# Nanobody mutations against a Dabb family protein from Aliagarivorans

The nanobody (VHH) covers a helix near the C-terminus of this Dabb family protein, the loop and strand that follow it, and a loop residue from earlier in the chain. The patch mixes hydrophobic, polar and charged side chains. Nothing here was measured in a lab: the structures are predictions, and every outcome is read from those computed interfaces.

Target sequence: MTPQAPPRIRHVLFIRFKPEVEFDQIVAVMLEFLELRRRIAGIEAVEWGSNNSPEGLDKGYTHVVEVTFIDEQARDAYLPHPEHECFKTLFVPLLDDIIVMDFNLPS

Starting nanobody: QVQLQESGGGLVQAGGSLRLSCAASGSNIIFDLMGWYRQAPGKQRELVAVITSGATNYADSVKGRFTISRDNAKNTVYLQMDSLRPEDTAVYYCNAIYLGGGLTRYWGQGTQVTVSS

Numbering is sequential along each chain and follows no antibody scheme. Each round mutates the current lead, initially the starting nanobody, and is compared with it.

## Round 1: I97→L + R105→H

The way I read the prediction, I97→L + R105→H is a large loss for binding. In the lead's CDR3, I97 rests against target V92. R105 forms a salt bridge with target D96 and hydrogen bonds to the target's L95 and D96 backbone, but also lies against the like-charged target K18. The mutant has no reliable pose, so neither change can be singled out, and it is dropped.

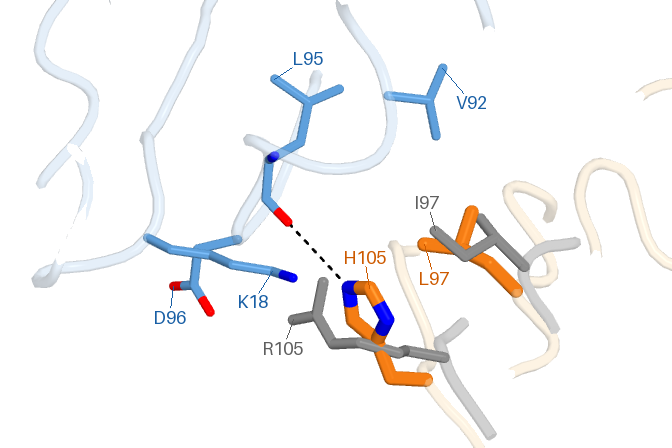
I97→L + R105→H near target K18, V92, L95 and D96, with old side chains gray, new ones orange and target residues blue. The close-ups each come from a single predicted structure, whose polar contacts are dashed; the description keeps to bonds found in a majority of the models.

## Round 2: T52→N

If T52→N were made, predicted binding would be severely compromised. T52, in CDR2, hydrogen bonds to target E85, including its backbone. Asparagine can also donate hydrogen bonds, yet the mutant cannot be placed with confidence, and the contacts do not say why. The lead stays.

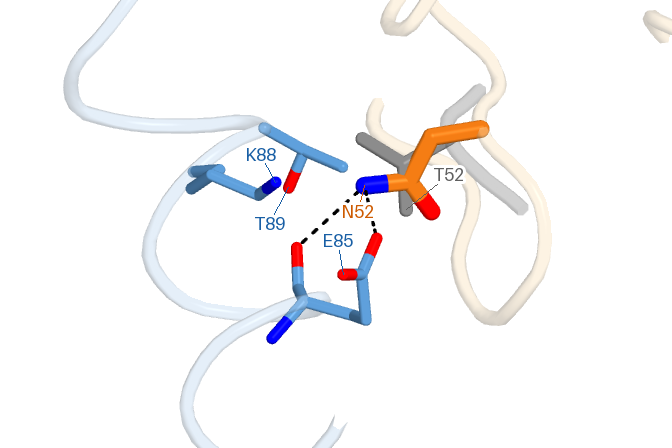
T52→N with target E85, K88 and T89.

## Round 3: N57→R + R105→M

Under N57→R + R105→M, predicted affinity goes up. N57 in CDR2 only grazes target T89 and L90, whereas the longer arginine lies against both and hydrogen bonds to the T89 backbone. M105 gives up the salt bridge and backbone bonds of R105, but touches target K18 without repelling it. Either change could account for the gain, and both enter the current lead.

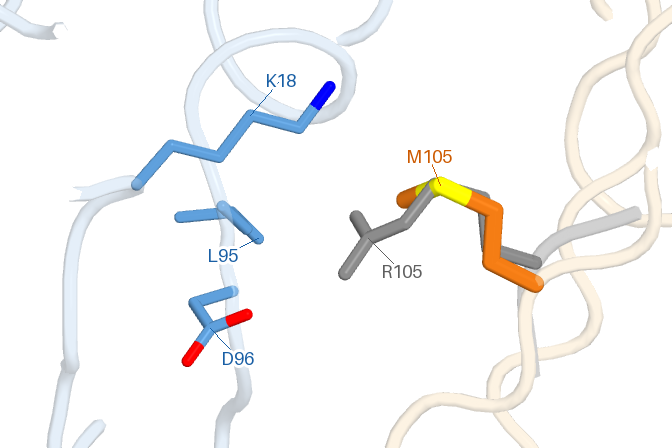
R105→M with target K18, L95 and D96.

## Round 4: T52→N

Where T52→N is made in this new lead, modelled affinity is preserved. N52 keeps the hydrogen bonds to target E85 and also packs against it, while binder R57 gains a bond to the backbone of target C86. Binder L47, A55 and L103 lose contact with target P93, E85 and D97, respectively. Set beside round 2, this suggests that tolerance for asparagine depends on the rest of the binder. T52 is retained.

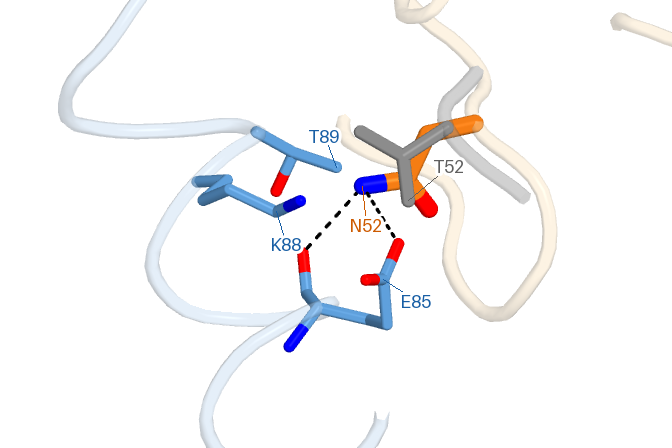
T52→N with target E85, K88 and T89.

## Round 5: S53→P + M105→L

The mutant S53→P + M105→L is classed as affinity-reducing in the prediction. S53 in CDR2 hydrogen bonds to target E85, partly through its own backbone. Proline has neither a hydroxyl nor a backbone NH and only brushes that glutamate. L105, meanwhile, has no lasting contact with the target, where methionine reached K18. Both losses may matter, and the pair is dropped.

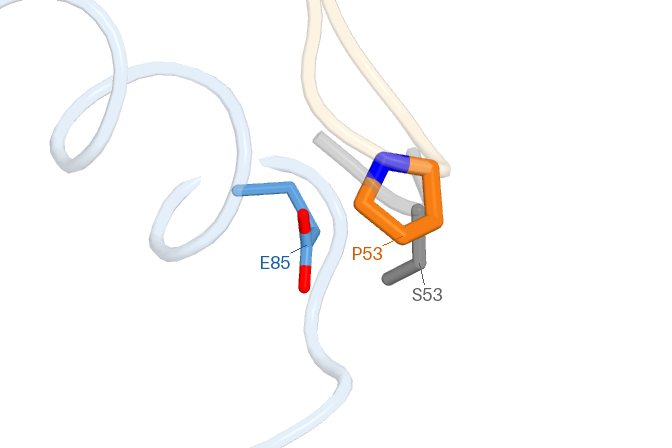
S53→P with target E85.

## Round 6: S53→R + I97→F

As I see it, S53→R + I97→F is a predicted loss for binding. R53 keeps the backbone bond to target E85 but does not replace the one from serine's side chain, despite its complementary charge. F97 sits on target V92 as isoleucine did. Binder T52 gains packing with target K88 and T89, and binder L47 leaves target P93. The missing hydroxyl is a plausible cause, though it is not isolated. The lead stays.

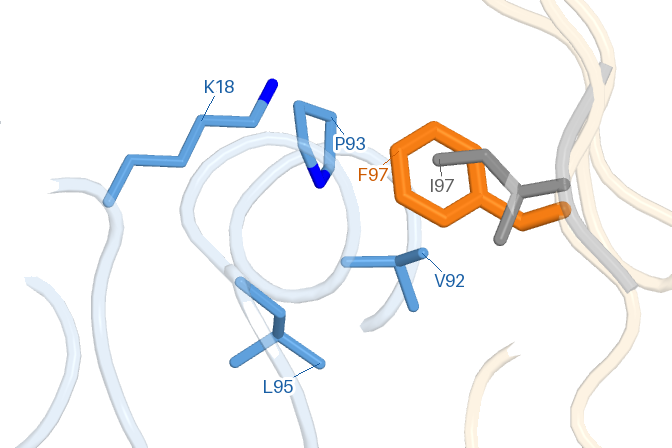
I97→F with target K18, V92, P93 and L95.

## Round 7: T52→E + S53→P

If T52→E + S53→P were made, binding would probably be badly compromised, as modelling yields no dependable pose. Both original residues hydrogen bond to target E85. Glutamate would bring a like charge to that spot while proline removes donors, a likely reason for the result. Neither is kept.

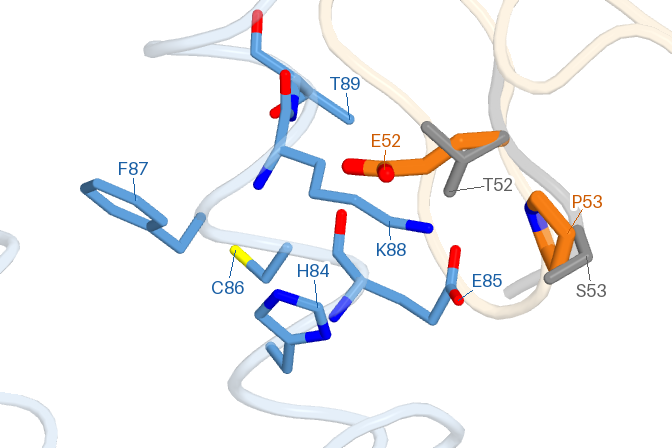
T52→E + S53→P, laid onto the earlier design's pose, with the target helix from H84 to T89.

## Round 8: L99→N

Under L99→N, predicted affinity goes down sharply. L99 in CDR3 makes only glancing contact with target V92 and I98, which hardly explains why the mutant has no trustworthy pose. The leucine may shelter this hydrophobic patch or help shape the loop. It is retained.

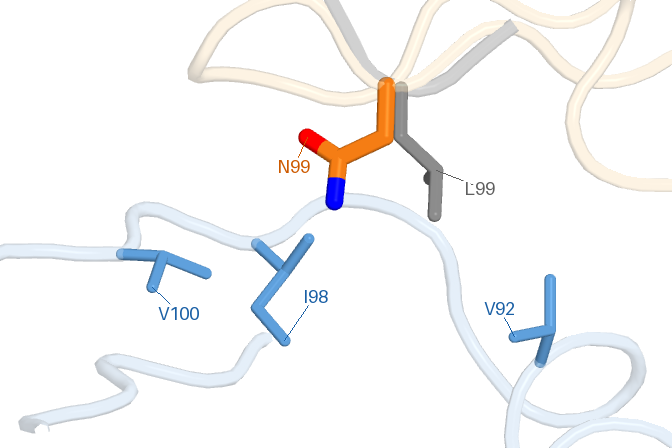
L99→N with target V92, I98 and V100.

## Round 9: I30→T

Where I30→T is made, computed affinity is preserved. This CDR1 position has no persistent target contact with either side chain, which probably explains its tolerance of a polar residue. The lead is unchanged.

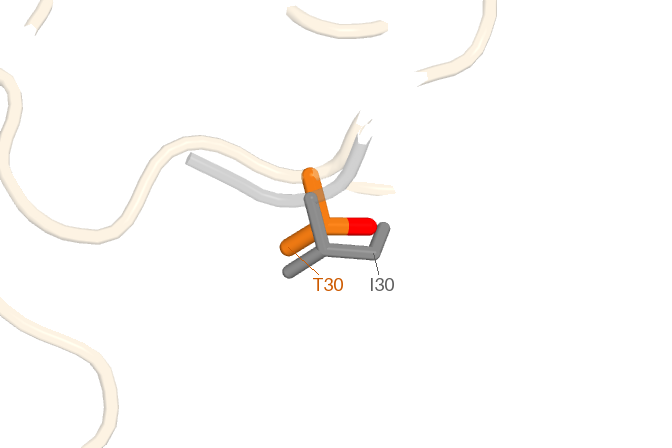
I30→T, with no target residue close enough to be drawn.

## Round 10: T56→A

The prediction classes T56→A as affinity-neutral. Threonine and alanine alike just skim target T89 from CDR2, so the hydroxyl appears to add little. The mutation is not carried forward.

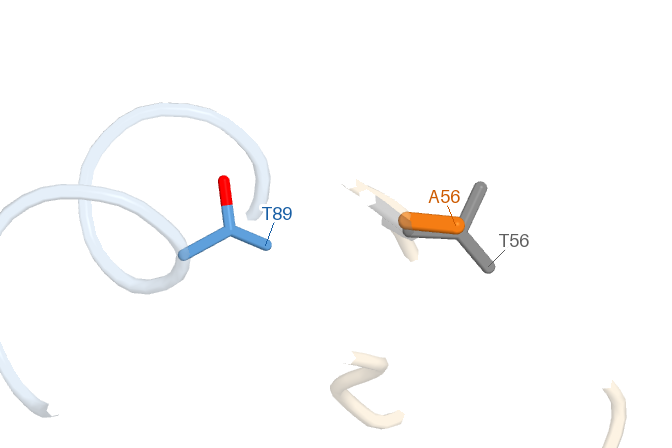
T56→A with target T89.

## Round 11: A55→K + T56→L

To my eye, A55→K + T56→L is a large predicted loss for binding. The small A55 in CDR2 fits against target E85 and C86, with binder T56 at the fringe near target T89. The mutant cannot be placed reliably. Lysine could in principle pair with E85, but two larger side chains may crowd the loop against the helix. Both are discarded.

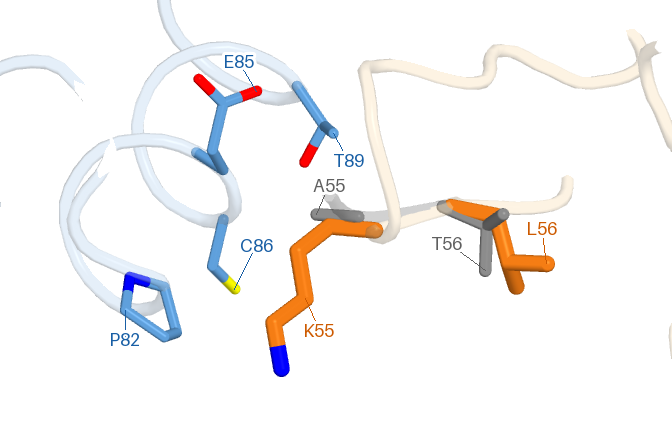
A55→K + T56→L with target P82, E85, C86 and T89.

## Round 12: G54→Y + R57→H

If G54→Y + R57→H were made, expected binding would be heavily compromised. G54 lies at the edge of target E85, and R57 reaches target T89 and L90. No convincing pose emerges. Tyrosine may strain a turn that suits glycine, or histidine may lack arginine's reach. The lead stays.

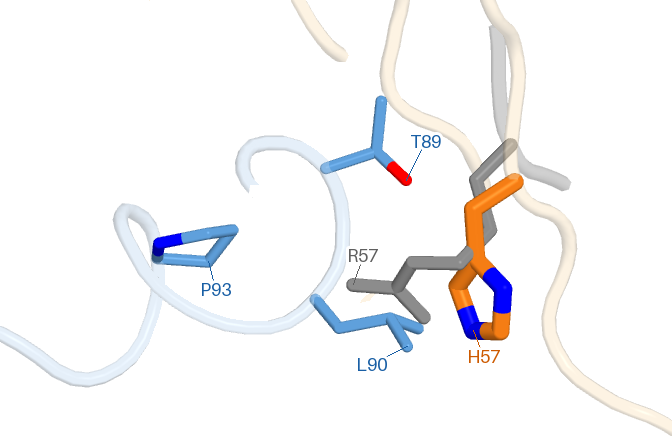
R57→H with target T89, L90 and P93.

## Round 13: M105→E

Under M105→E, predicted affinity goes up greatly. Methionine merely leans on target K18, while glutamate forms a salt bridge with it. Binder framework residue L47 loses its contact with target P93, apparently at little cost. As a single mutation, this points to charge pairing with the lysine as the source of the gain. E105 enters the current lead.

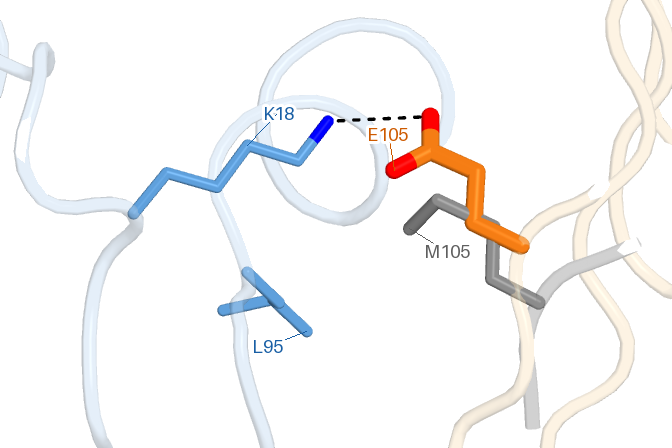
M105→E with target K18 and L95.

## Round 14: L33→Q + R57→N

Where L33→Q + R57→N is made, modelled affinity falls steeply, and the pose becomes uncertain. L33 in CDR1 covers target V92 and P93, a nonpolar surface likely to suit glutamine poorly. Position 57 reverts to the asparagine that scarcely reached target T89 and L90 at the start. The two effects cannot be separated, and both mutations are dropped.

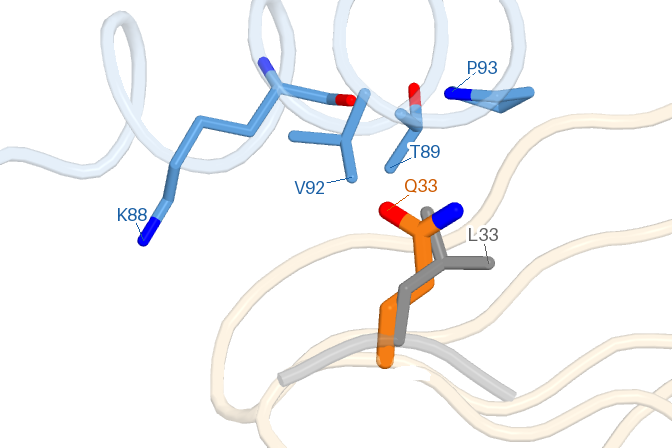
L33→Q with target K88, T89, V92 and P93.

## Round 15: V50→A + S53→R

The mutant V50→A + S53→R falls in the affinity-reducing class, by prediction. V50 in CDR2 presses on target T89, a contact the shorter alanine does not hold. R53 again bonds to target E85 only through its own backbone. Binder T52 gains packing on T89, but binder R57 loses its bond to that residue's backbone. A looser grip on the helix may be the cause. The lead stays.

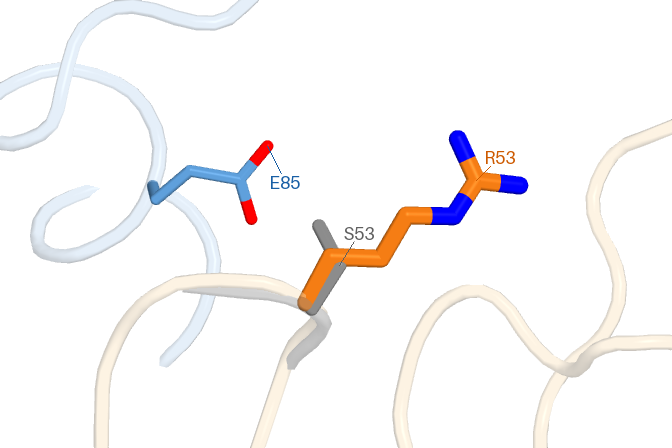
S53→R with target E85.

## Round 16: A55→N

The way I see it, A55→N is a large loss for predicted binding. Asparagine still packs against target E85 and C86, but the neighbouring binder G54 loses the backbone hydrogen bond to E85 that it makes in the current lead. The extra bulk may nudge the turn out of place, which would also fit round 11. A55 is retained.

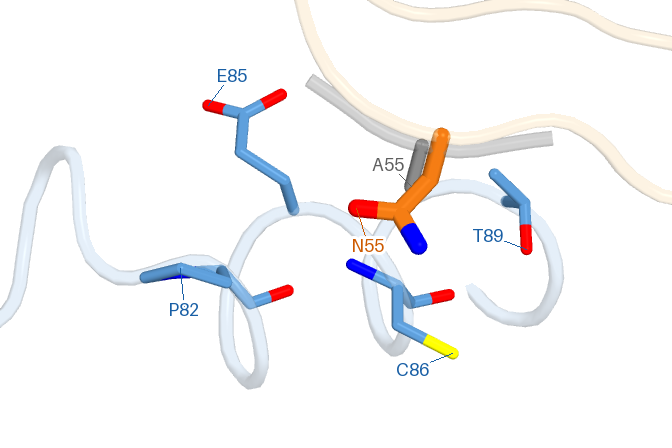
A55→N with target P82, E85, C86 and T89.

## Round 17: L33→P + R57→G

If L33→P + R57→G were made, predicted binding would be strongly compromised. P33 keeps contact with target V92 but loses P93, and G57 merely grazes target T89, giving up arginine's packing and hydrogen bond. Binder D32 gains a salt bridge to target K88 but nears the like-charged E85. Binder T52 gains contact with target T89, and binder L103 loses target D96. Lost packing at both mutated positions probably outweighs the additions, and neither is kept.

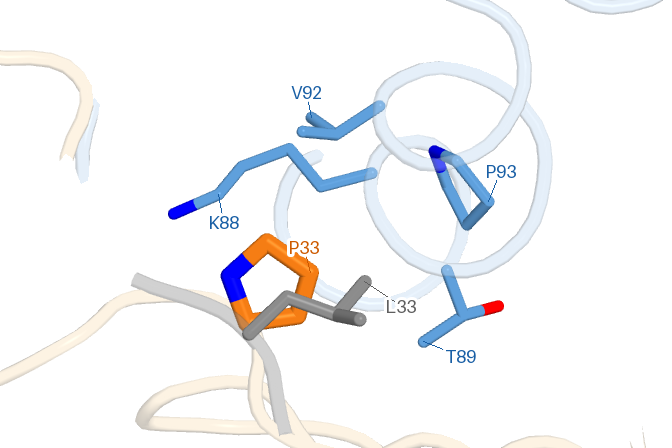
L33→P with target K88, T89, V92 and P93.

## The resulting design

The best design is the lead from round 13, which differs from the start by N57→R + R105→E. Its interface is modelled with confidence, and it is predicted to bind far better than the starting nanobody.

Final nanobody: QVQLQESGGGLVQAGGSLRLSCAASGSNIIFDLMGWYRQAPGKQRELVAVITSGATRYADSVKGRFTISRDNAKNTVYLQMDSLRPEDTAVYYCNAIYLGGGLTEYWGQGTQVTVSS

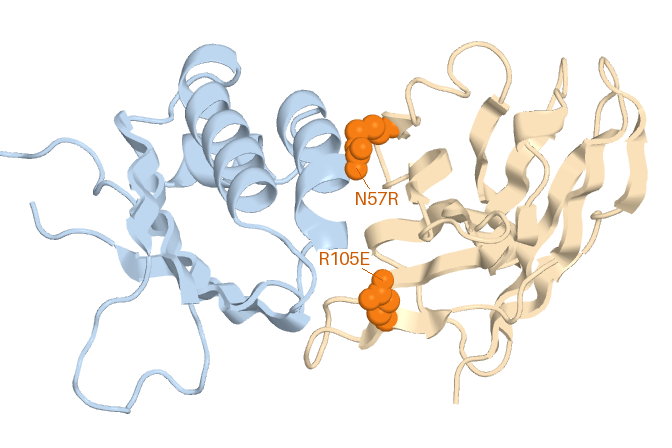
The whole final complex, with the target pale blue, the binder pale orange and the side chains at N57→R + R105→E as orange spheres.

## What this target wants from a binder

The predictions favor an acidic side chain at binder position 105, facing target K18. This is the clearest gain from a single mutation.

Along the target helix, they favor a compact CDR2 turn, with T52, S53 and the G54 backbone donating hydrogen bonds to target E85, and a small A55 against E85 and C86. Binder V50 packs on target T89, and a long R57 reaches T89 and L90, although position 57 is never changed alone.

Around target V92 and P93, they favor hydrophobic cover from binder L33, I97 and L99, with binder L103 lying along target L95 to D97. Binder I30 and T56 each tolerate a smaller residue.

The single mutations to avoid are asparagine at binder 55 or 99, while asparagine at 52 depends on context. Paired mutations argue more tentatively against acid or proline near target E85, arginine at binder 53, bulk at 54, and replacing L33 or shortening V50 or R57.